# Stepwise edits to an antibody Fv against a DUF982 domain

The target is a DUF982 domain-containing protein from an unclassified Mesorhizobium, a member of a family named for having no known function. The binder is an antibody Fv, with a heavy chain (H:) and a light chain (L:). Every structure and every binding effect described here is computed, not measured.

Target sequence: MPITVVLNGETEEIGRVADAMDFLQRWPVDRRGPLYRTALKACGAAIAAQMSEEEAIAAFAGFARLTRVVVANDAFGVPANPEQFHKPLEK

Starting binder sequence: VH: EVQLVESGGGLVQPGGSLRLSCAASGFTFSSYDMNWVRQAPGKGLEWVGFIDTKAFGGTTEYSTSVKGRFTISRDNSKNTLYLQMNSLRAEDTAVYYCARATPYQIFYFWGQGTLVTVSS VL: DIQMTQSPSSLSASVGDRVTITCRASSSININHWYQQKPGKAPKLLIYDASTLQSGVPSRFSGSGSGTDYTLTISSLQPEDFATYYCQQSFSWPLTFGQGTKLEIK

Co-folded model of the target and the binder:
């Protein structure tokens, strides 16, 4: 499901990794903290086929919720299991 | 199982230097950000900094208390994280932990720590 | 830097008590994690993203909060819960922890 976000009063639909990357490229430099880095790395991993697009969009949704740019009240959060975030951990 | 083992702690004089190592096993080391967190005796936890993967440029971030004096590096061929500490001060006395965080900087995996004492 | 201030700094409680520890951030953080640390050991993750219980952590632990104010609650204190508890924000660089809350047996 696409995520509706707002930046500087302008709304956007984020449905694909390309949309998320475009949004992140415009994110203010002075606000590029840990949440921004997380979203950027997830989207980059999806582009590199190291992560599914679905997982990357979920990571972006978490970033959007936590930075309060989401217009719709969706129940997105951080990925659930810290020990298995990016891809299956090697045993 | 994931294991992180710190080493290289010891006694050093103010102004001195020390290099800590963290040996990693049980996971693909090169695929994860790595962090240092420290704890002064009887005090709380303080994040020291982190280093990213090579795929994301190997960039680093540091706490303001150590920036310019400490350098985090990694050797993926040896599965080892390093902390180079220069210009050491008494307030750098702490147990230093190696930690692997999620991308949201949630610290689930920790080493046992290595003690650094900075004293005249 | 975002300062994380925990209250109380220490408290004494009895087995079976309900215990609440608070953490206040100097500015809105929206993301908070809780750790337990026993003497001589590394910290252990309890709760992430304010309220999500880490796998293997007993259900008597719970977390809540948003913005600047977060709480950790232990509904019925057990002997193994005597430890120091830390909150941590990962909203902005540098990452910061609270100063800790030491929980002692009465």
């Amino acid at each position: 499901m696409p995520i509706t976000v707002v930046l500087n009063g302008e709304t956007e639909e984020i449905g694909r990794v390309a949309d998320a990357m475009d949004f992140l490229q415009r994110w203010p430099v002075d606000r590029r903290g840990p949440l921004y880095r997380t979203a950027l790395k997830a989207c980059g991993a999806a582009i590199a086929a190291q992560m599914s697009e679905e997982e990357a969009i979920a990571a972006f949704a978490g970033f959007a919720r936590l930075t309060r740019v989401v217009v719709a009240n969706d129940a997105f959060g951080v990925p659930a299991n810290p020990e298995q975030f990016h891809k299956p951990l090697e045993k | 199982e994931v294991q992180l083992v710190e080493s290289g702690g010891g006694l050093v004089q103010p102004g001195g230097s020390l290099r800590l190592s963290c040996a990693a096993s049980g996971f693909t080391f090169s695929s994860y950000d790595m962090n240092w967190v420290r704890q002064a005796p009887g005090k709380g936890l303080e994040w020291v900094g982190f280093i990213d993967t090579k795929a994301f440029g190997g960039t680093t971030e540091y706490s303001t208390s150590v920036k310019g004096r400490f350098t985090i590096s990694r050797d993926n061929s040896k599965n080892t994280l390093y902390l180079q500490m220069n210009s050491l001060r008494a307030e750098d006395t702490a147990v230093y932990y190696c930690a692997r965080a999620t991308p949201y900087q949630i610290f689930y995996f920790w080493g046992q720590g290595t003690l650094v004492t900075v004293s005249s | 830097d975002i300062q994380m201030t925990q209250s109380p700094s220490s408290l004494s409680a009895s087995v079976g008590d309900r215990v609440t520890i608070t953490c206040r951030a100097s500015s809105s953080i929206n993301i908070n994690h809780w750790y337990q640390q026993k003497p001589g050991k590394a910290p252990k993750l309890l709760i992430y993203d304010a309220s999500t219980l880490q796998s293997g952590v007993p259900s008597r632990f719970s977390g809540s909060g948003s913005g600047t104010d977060y709480t950790l609650t232990i509904s019925s204190l057990q002997p193994e819960d005597f430890a120091t508890y830390y909150c941590q924000q990962s909203f902005s660089w540098p990452l910061t922890f609270g100063q800790g809350t030491k929980l002692e047996i009465k």

Residues are numbered sequentially along each chain shown. Binder residues always carry H: or L:, and target residues never do.

The starting binder is modelled on a surface that mixes basic and greasy patches. Arg37 and Lys41 lie on a helix and face the heavy chain, where H:Asp33 and H:Asp52 offer negative charge. Pro34, Leu35 and Thr38 sit close by, within reach of the third CDR loops of both chains. Leu66, at a helix end, and Arg68, in the loop after it, face the first light-chain CDR. At each step, ask what the old side chain does for the interface and whether the new one can still do it.

## L:N30K

L:Asn30 sits in CDR-L1. Its side chain hydrogen-bonds to the backbone of target Leu66 and to the side chain of Arg68, and it also packs against Leu66. The edit swaps this neutral amide for a longer, positively charged lysine.

Introducing L:N30K is predicted to lower binding to the target, so the parent sequence stays as it is. The model finds no reliable placement for L:Lys30. A likely reason is that a positive charge is unwelcome so near Arg68.

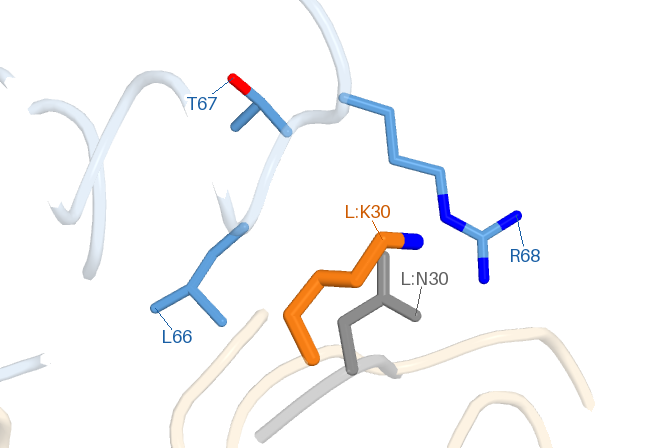
L:N30K laid onto the earlier design's pose, with the old side chain gray, the new one orange and target residues Leu66, Thr67 and Arg68 blue. These views use one predicted model apiece and draw its polar contacts as dashes; some don't hold up in repeat predictions, and the text doesn't count them.

## H:Y108D with L:I29V

H:Tyr108, in CDR-H3, packs against target Glu83. L:Ile29, in CDR-L1, has no lasting contact with the target. This step makes the first residue small and acidic and trims the second slightly.

Binding of the target by this binder after the two edits is predicted to remain comparable, and neither is carried forward. H:Asp108 loses the contact with Glu83, which is unsurprising between two negative charges, while H:Pro103 now packs on Pro82. That new contact may offset the loss. L:Val29 touches nothing, as before.

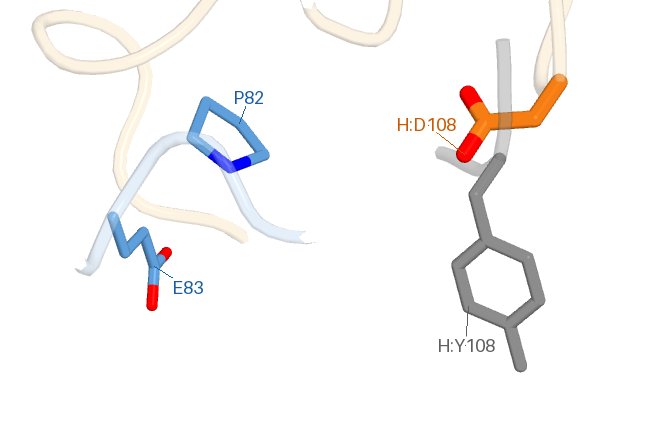
H:Y108D beside target residues Pro82 and Glu83.

## L:N30F

This step returns to L:Asn30, with its hydrogen bonds to the Leu66 backbone and to Arg68. The replacement is phenylalanine, which is large, aromatic and unable to hydrogen-bond through its side chain.

What happens to binding with L:N30F, as modelled, is that it goes down. The parent sequence is kept. The new ring has no dependable position at the interface, and the likely cost is the polar pairing that asparagine provides.

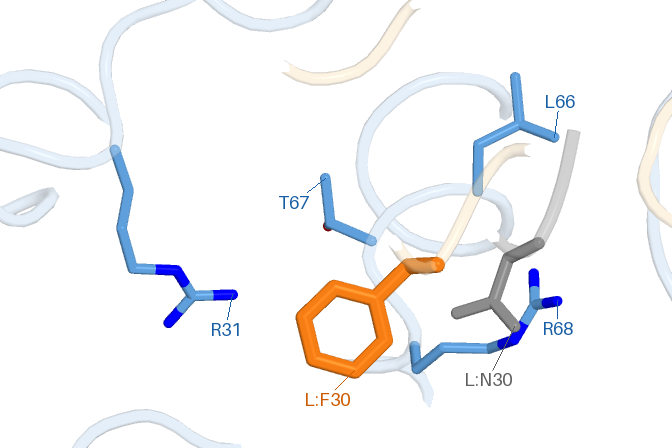
L:N30F laid out near target residues Arg31, Leu66, Thr67 and Arg68.

## L:S92L

L:Ser92 is in CDR-L3, next to a tryptophan that packs on Gly33 and Pro34 of the target. The serine itself only grazes Pro34. The edit puts a larger, greasy leucine in its place.

Put simply, L:S92L is predicted to make this binder stick to the target more tightly, and it joins the parent sequence. L:Leu92 now packs against Arg31, probably burying some of the carbon-rich part of that long side chain. The gain comes despite two losses in the model: the hydrogen bond from H:Tyr104 to the Ala59 backbone and the salt bridge between L:Asp49 and Arg65.

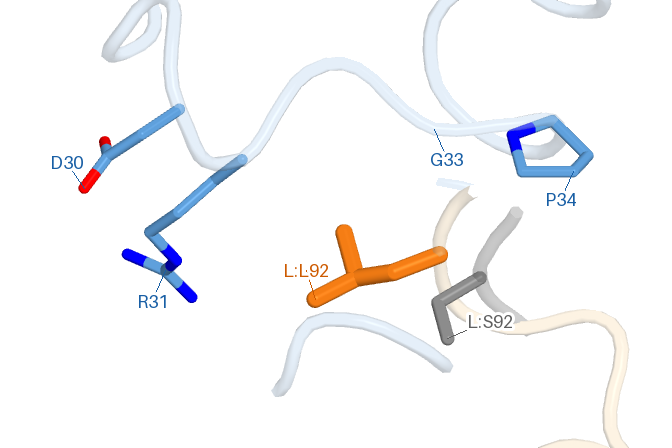
L:S92L and the target residues around it, Asp30, Arg31, Gly33 and Pro34.

## L:F91Y

L:Phe91, also in CDR-L3, packs on target Leu35. Tyrosine keeps the aromatic ring and adds a hydroxyl group.

Computationally, the binder carrying L:F91Y binds comparably to the parent sequence, which therefore stays unchanged. L:Tyr91 still packs on Leu35. The ring seems to do the work here, and the added hydroxyl finds no partner on the target.

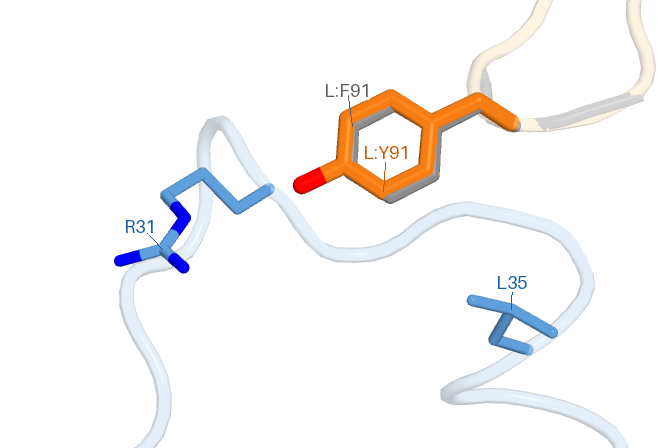
L:F91Y with target residues Arg31 and Leu35, the old binder laid onto the new pose.

## H:P103Y with H:Q105V

Both positions are in CDR-H3. H:Pro103 makes a hydrogen bond through its own backbone to target Thr38, and H:Gln105 packs on Pro34. The edits bring in a bulky aromatic residue at the first and a smaller, greasy one at the second.

The double variant's engagement with the target likely fades, and the parent sequence is retained. Neither new side chain is placed with confidence. Replacing compact proline with a much larger residue may disturb the loop, but the two edits are tested only together, so their shares of the loss are unknown.

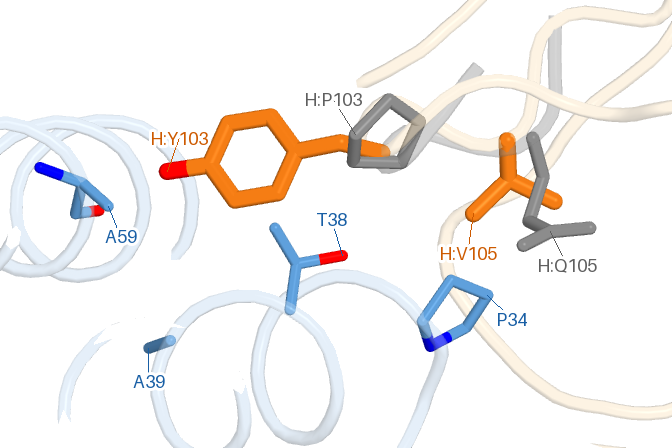
H:P103Y and H:Q105V laid onto the earlier design's pose, near target residues Pro34, Thr38, Ala39 and Ala59.

## L:N30V with L:W93V

L:Asn30 still holds the Leu66 backbone and Arg68. L:Trp93, in CDR-L3, packs broadly across target Arg32, Gly33, Pro34 and Arg37. Both become valine, which is small and nonpolar.

Introducing L:N30V and L:W93V together is predicted to lower binding to the target. Neither edit is kept. Both valines lack a trustworthy position in the model. Valine can replace neither the amide's hydrogen bonds nor the tryptophan's wide surface, though this pairing cannot show which loss matters more.

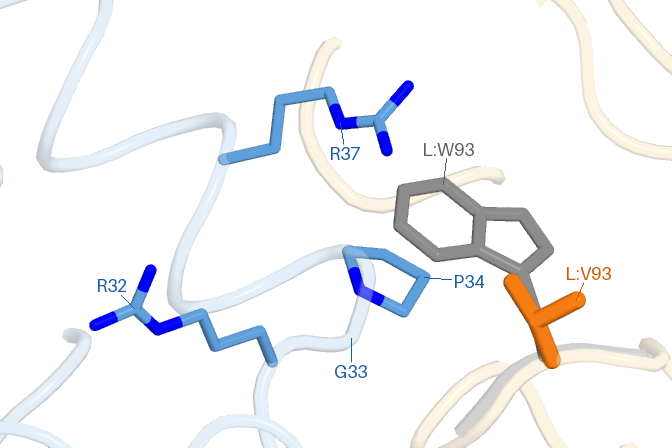
L:W93V laid onto the earlier design's pose, with target residues Arg32, Gly33, Pro34 and Arg37.

## L:Q54E

L:Gln54 lies in CDR-L2 and makes no steady contact with the target. Glutamate is almost the same size but carries a negative charge.

Binding of the target by this binder after L:Q54E is predicted to improve, and the edit enters the parent sequence alongside L:S92L. L:Glu54 gains no steady contact either, although the whole pose shifts. The contacts therefore do not explain the result. A general attraction between the new charge and the target's basic residues is possible, but only a guess.

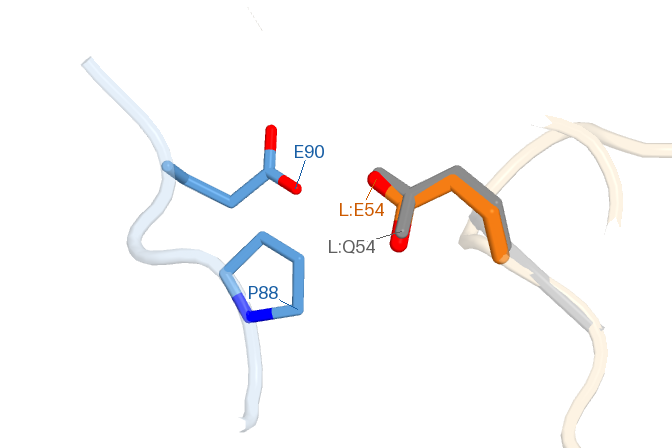
L:Q54E near target residues Pro88 and Glu90, the old binder laid onto the new pose.

## H:D52E

H:Asp52, in CDR-H2, forms salt bridges with target Arg37 and Lys41. Glutamate keeps the charge on a slightly longer side chain.

What happens to binding with H:D52E, by prediction, is that it stays put, and the parent sequence does too. H:Glu52 keeps both salt bridges and also packs on Lys41. Elsewhere, H:Tyr108 packs on Lys91 and L:Glu54 forms a salt bridge with it, while H:Phe50 loses its packing on Arg37 and L:Asn30 its bond to Arg68. Retained charge probably explains the level result.

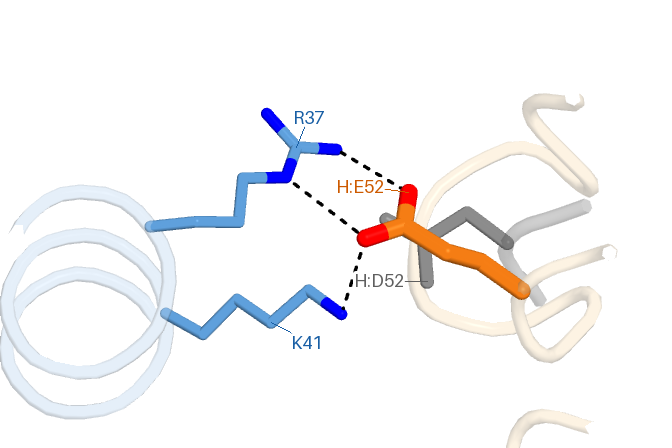
H:D52E facing target residues Arg37 and Lys41.

## L:S90D

L:Ser90, in CDR-L3, makes only marginal contact with target Pro34. The edit introduces a negatively charged aspartate.

Put simply, L:S90D is predicted to make this binder stick to the target less tightly, so it is not adopted. L:Asp90 touches Pro34 as lightly as serine did, and L:Asn30 and L:Ile31 even gain packing, on Arg68 and Leu66 respectively. These contacts do not account for the drop. One possibility is the cost of a charge with no partner on the target.

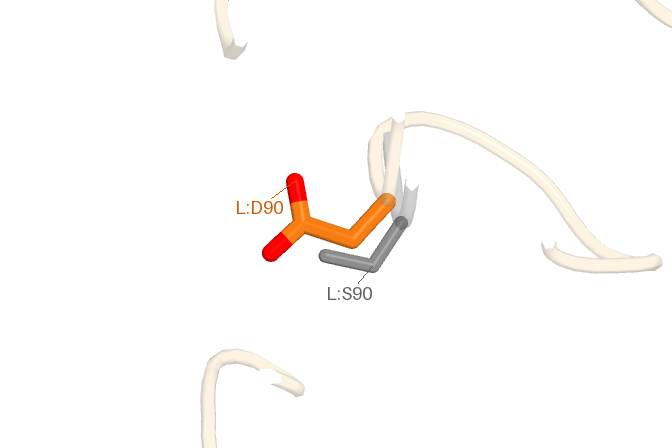
L:S90D, with no target residue close enough to be drawn.

## H:F50D

H:Phe50, in CDR-H2, packs its ring on target Arg37. Aspartate gives up that aromatic surface for a negative charge.

Computationally, the binder carrying H:F50D binds comparably to the parent sequence, which is left alone. H:Asp50 forms a salt bridge with Arg37. H:Asp52 gains packing on Arg37 and Lys41, and H:Tyr108 on Lys91. Charge pairing seems to make up for the lost ring, without a net gain.

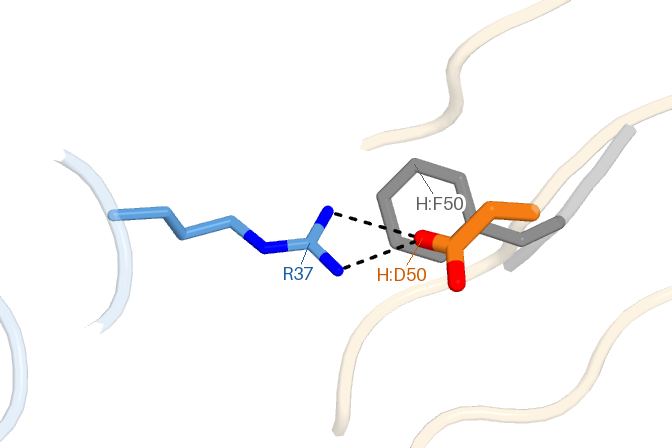
H:F50D beside target residue Arg37.

## H:D33Q with L:N30W

H:Asp33, in CDR-H1, now has only a marginal contact with target Lys41. L:Asn30 keeps its hydrogen bonds to the Leu66 backbone and Arg68. The first edit removes a negative charge, and the second brings in the largest aromatic side chain.

The double variant's engagement with the target likely fades, and by a large margin. The parent sequence stands. L:Trp30 packs on Arg68 but loses the hydrogen bonds, and H:Gln33 still only brushes Lys41. The pose shifts, H:Phe50 leaves Arg37, and new contacts form at Lys91. Lost charge and lost hydrogen bonding are both plausible causes, and the pair does not separate them.

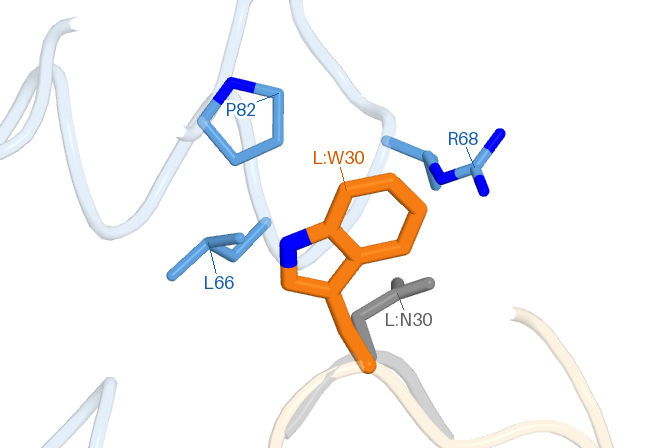
L:N30W near target residues Leu66, Arg68 and Pro82.

## H:F50N with L:A50I

H:Phe50 again packs on target Arg37. L:Ala50, in CDR-L2, has no steady contact. Here the phenylalanine becomes a neutral, polar asparagine, and the alanine becomes a larger, greasy isoleucine.

Introducing H:F50N and L:A50I together is predicted to raise binding to the target, and both are carried forward. H:Asn50 hydrogen-bonds to Arg37, and H:Asp52 now packs there too, while L:Ile31 gives up its packing on Leu35. L:Ile50 still touches nothing. The polar contact with Arg37 may help, but the credit cannot be divided between the edits.

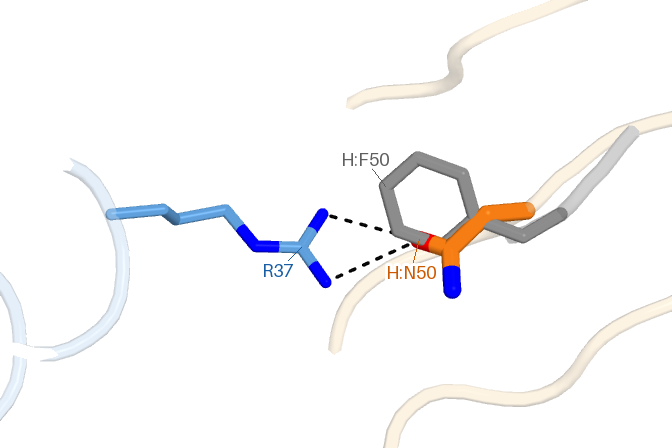
H:F50N reaching target residue Arg37.

## H:I106Y with L:I31V

H:Ile106, in CDR-H3, packs on target His86. L:Ile31, in CDR-L1, makes slight contact with the same histidine. One edit adds a bulky ring with a hydroxyl group, and the other shortens a greasy side chain.

Binding of the target by this binder after these edits is predicted to deteriorate, and the parent sequence is unchanged. H:Tyr106 has only a faint contact with His86, and L:Val31 shifts to equally faint ones with Leu35 and Leu66. Weaker greasy packing is a likely cause, with the two contributions unresolved.

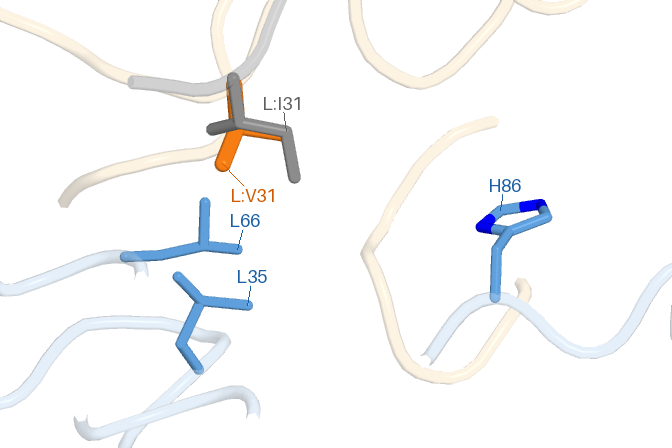
L:I31V near target residues Leu35, Leu66 and His86.

## L:T52S

L:Thr52, in CDR-L2, hydrogen-bonds to target Glu83. Serine keeps the hydroxyl but lacks the methyl group.

What happens to binding with L:T52S, in the model, is that it stays put, and the edit is not taken up. L:Ser52 has no steady contact, and H:Ile106 loses its packing on His86. In exchange, the side chain of H:Arg100 hydrogen-bonds to the Lys91 backbone, which may balance the losses.

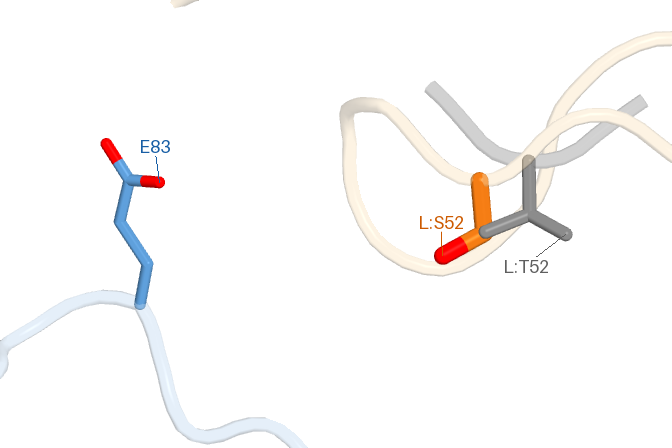
L:T52S beside target residue Glu83.

## L:D49H

L:Asp49, in CDR-L2, packs on target Glu83 and His86 and hydrogen-bonds to His86. Histidine is larger and aromatic, and it removes the negative charge.

Put simply, L:D49H is predicted to make this binder stick to the target just as before, and the parent sequence remains in place. L:His49 keeps its packing on Glu83 but loses His86. Moving a negative charge away from Glu83 may repay that loss.

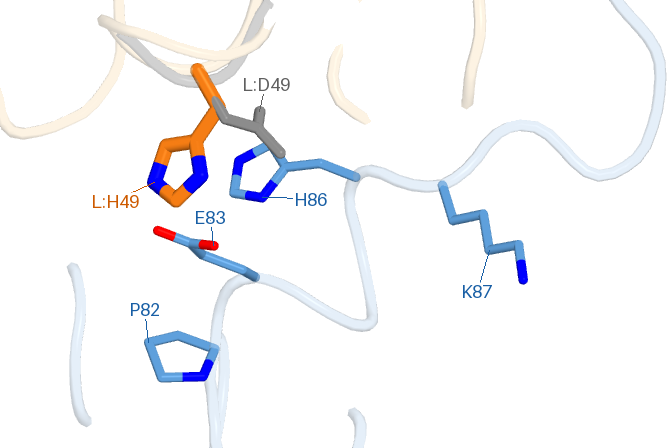
L:D49H among target residues Pro82, Glu83, His86 and Lys87.

## The final design

The best design overall carries L:S92L, L:Q54E, H:F50N and L:A50I. Its predicted binding is far better than that of the starting binder, and its modelled interface is held with moderate confidence.

Final binder sequence: VH: EVQLVESGGGLVQPGGSLRLSCAASGFTFSSYDMNWVRQAPGKGLEWVGNIDTKAFGGTTEYSTSVKGRFTISRDNSKNTLYLQMNSLRAEDTAVYYCARATPYQIFYFWGQGTLVTVSS VL: DIQMTQSPSSLSASVGDRVTITCRASSSININHWYQQKPGKAPKLLIYDISTLESGVPSRFSGSGSGTDYTLTISSLQPEDFATYYCQQSFLWPLTFGQGTKLEIK

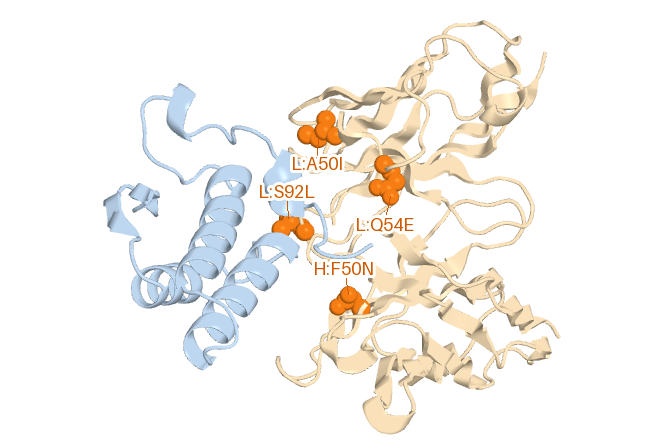
The whole final complex, with the target pale blue, the binder pale orange and the side chains that differ from the start shown as orange spheres.

## What this target wants from a binder

The predictions favor acidic and polar side chains opposite Arg37 and Lys41. At H:52, aspartate and glutamate do equally well. At H:50, aspartate matches phenylalanine, while asparagine appears in an improved design, though only together with L:A50I. H:Asp33 ends in a salt bridge with Arg37. Its one replacement, tested alongside L:N30W, is much worse, so keeping the acid is sensible but not proven.

L:30 calls for asparagine, which binds the Leu66 backbone and Arg68. Lysine and phenylalanine each lower predicted binding on their own, and valine and tryptophan do so in pairs.

In CDR-L3, a greasy leucine at L:92 suits Arg31, and an aromatic ring at L:91 suits Leu35. L:Trp93 covers Gly33, Pro34 and Arg37 and looks worth keeping, though its only test is a paired one. A negative charge at L:90 is best avoided. One at L:54 is favored, and in the final model it forms a salt bridge with Lys91.

In CDR-H3, the predictions advise caution with bulk at H:103 and H:106 and with the loss of glutamine at H:105, all seen only in combination. L:49 and L:52 tolerate the single changes tried, which makes them reasonable places to explore further.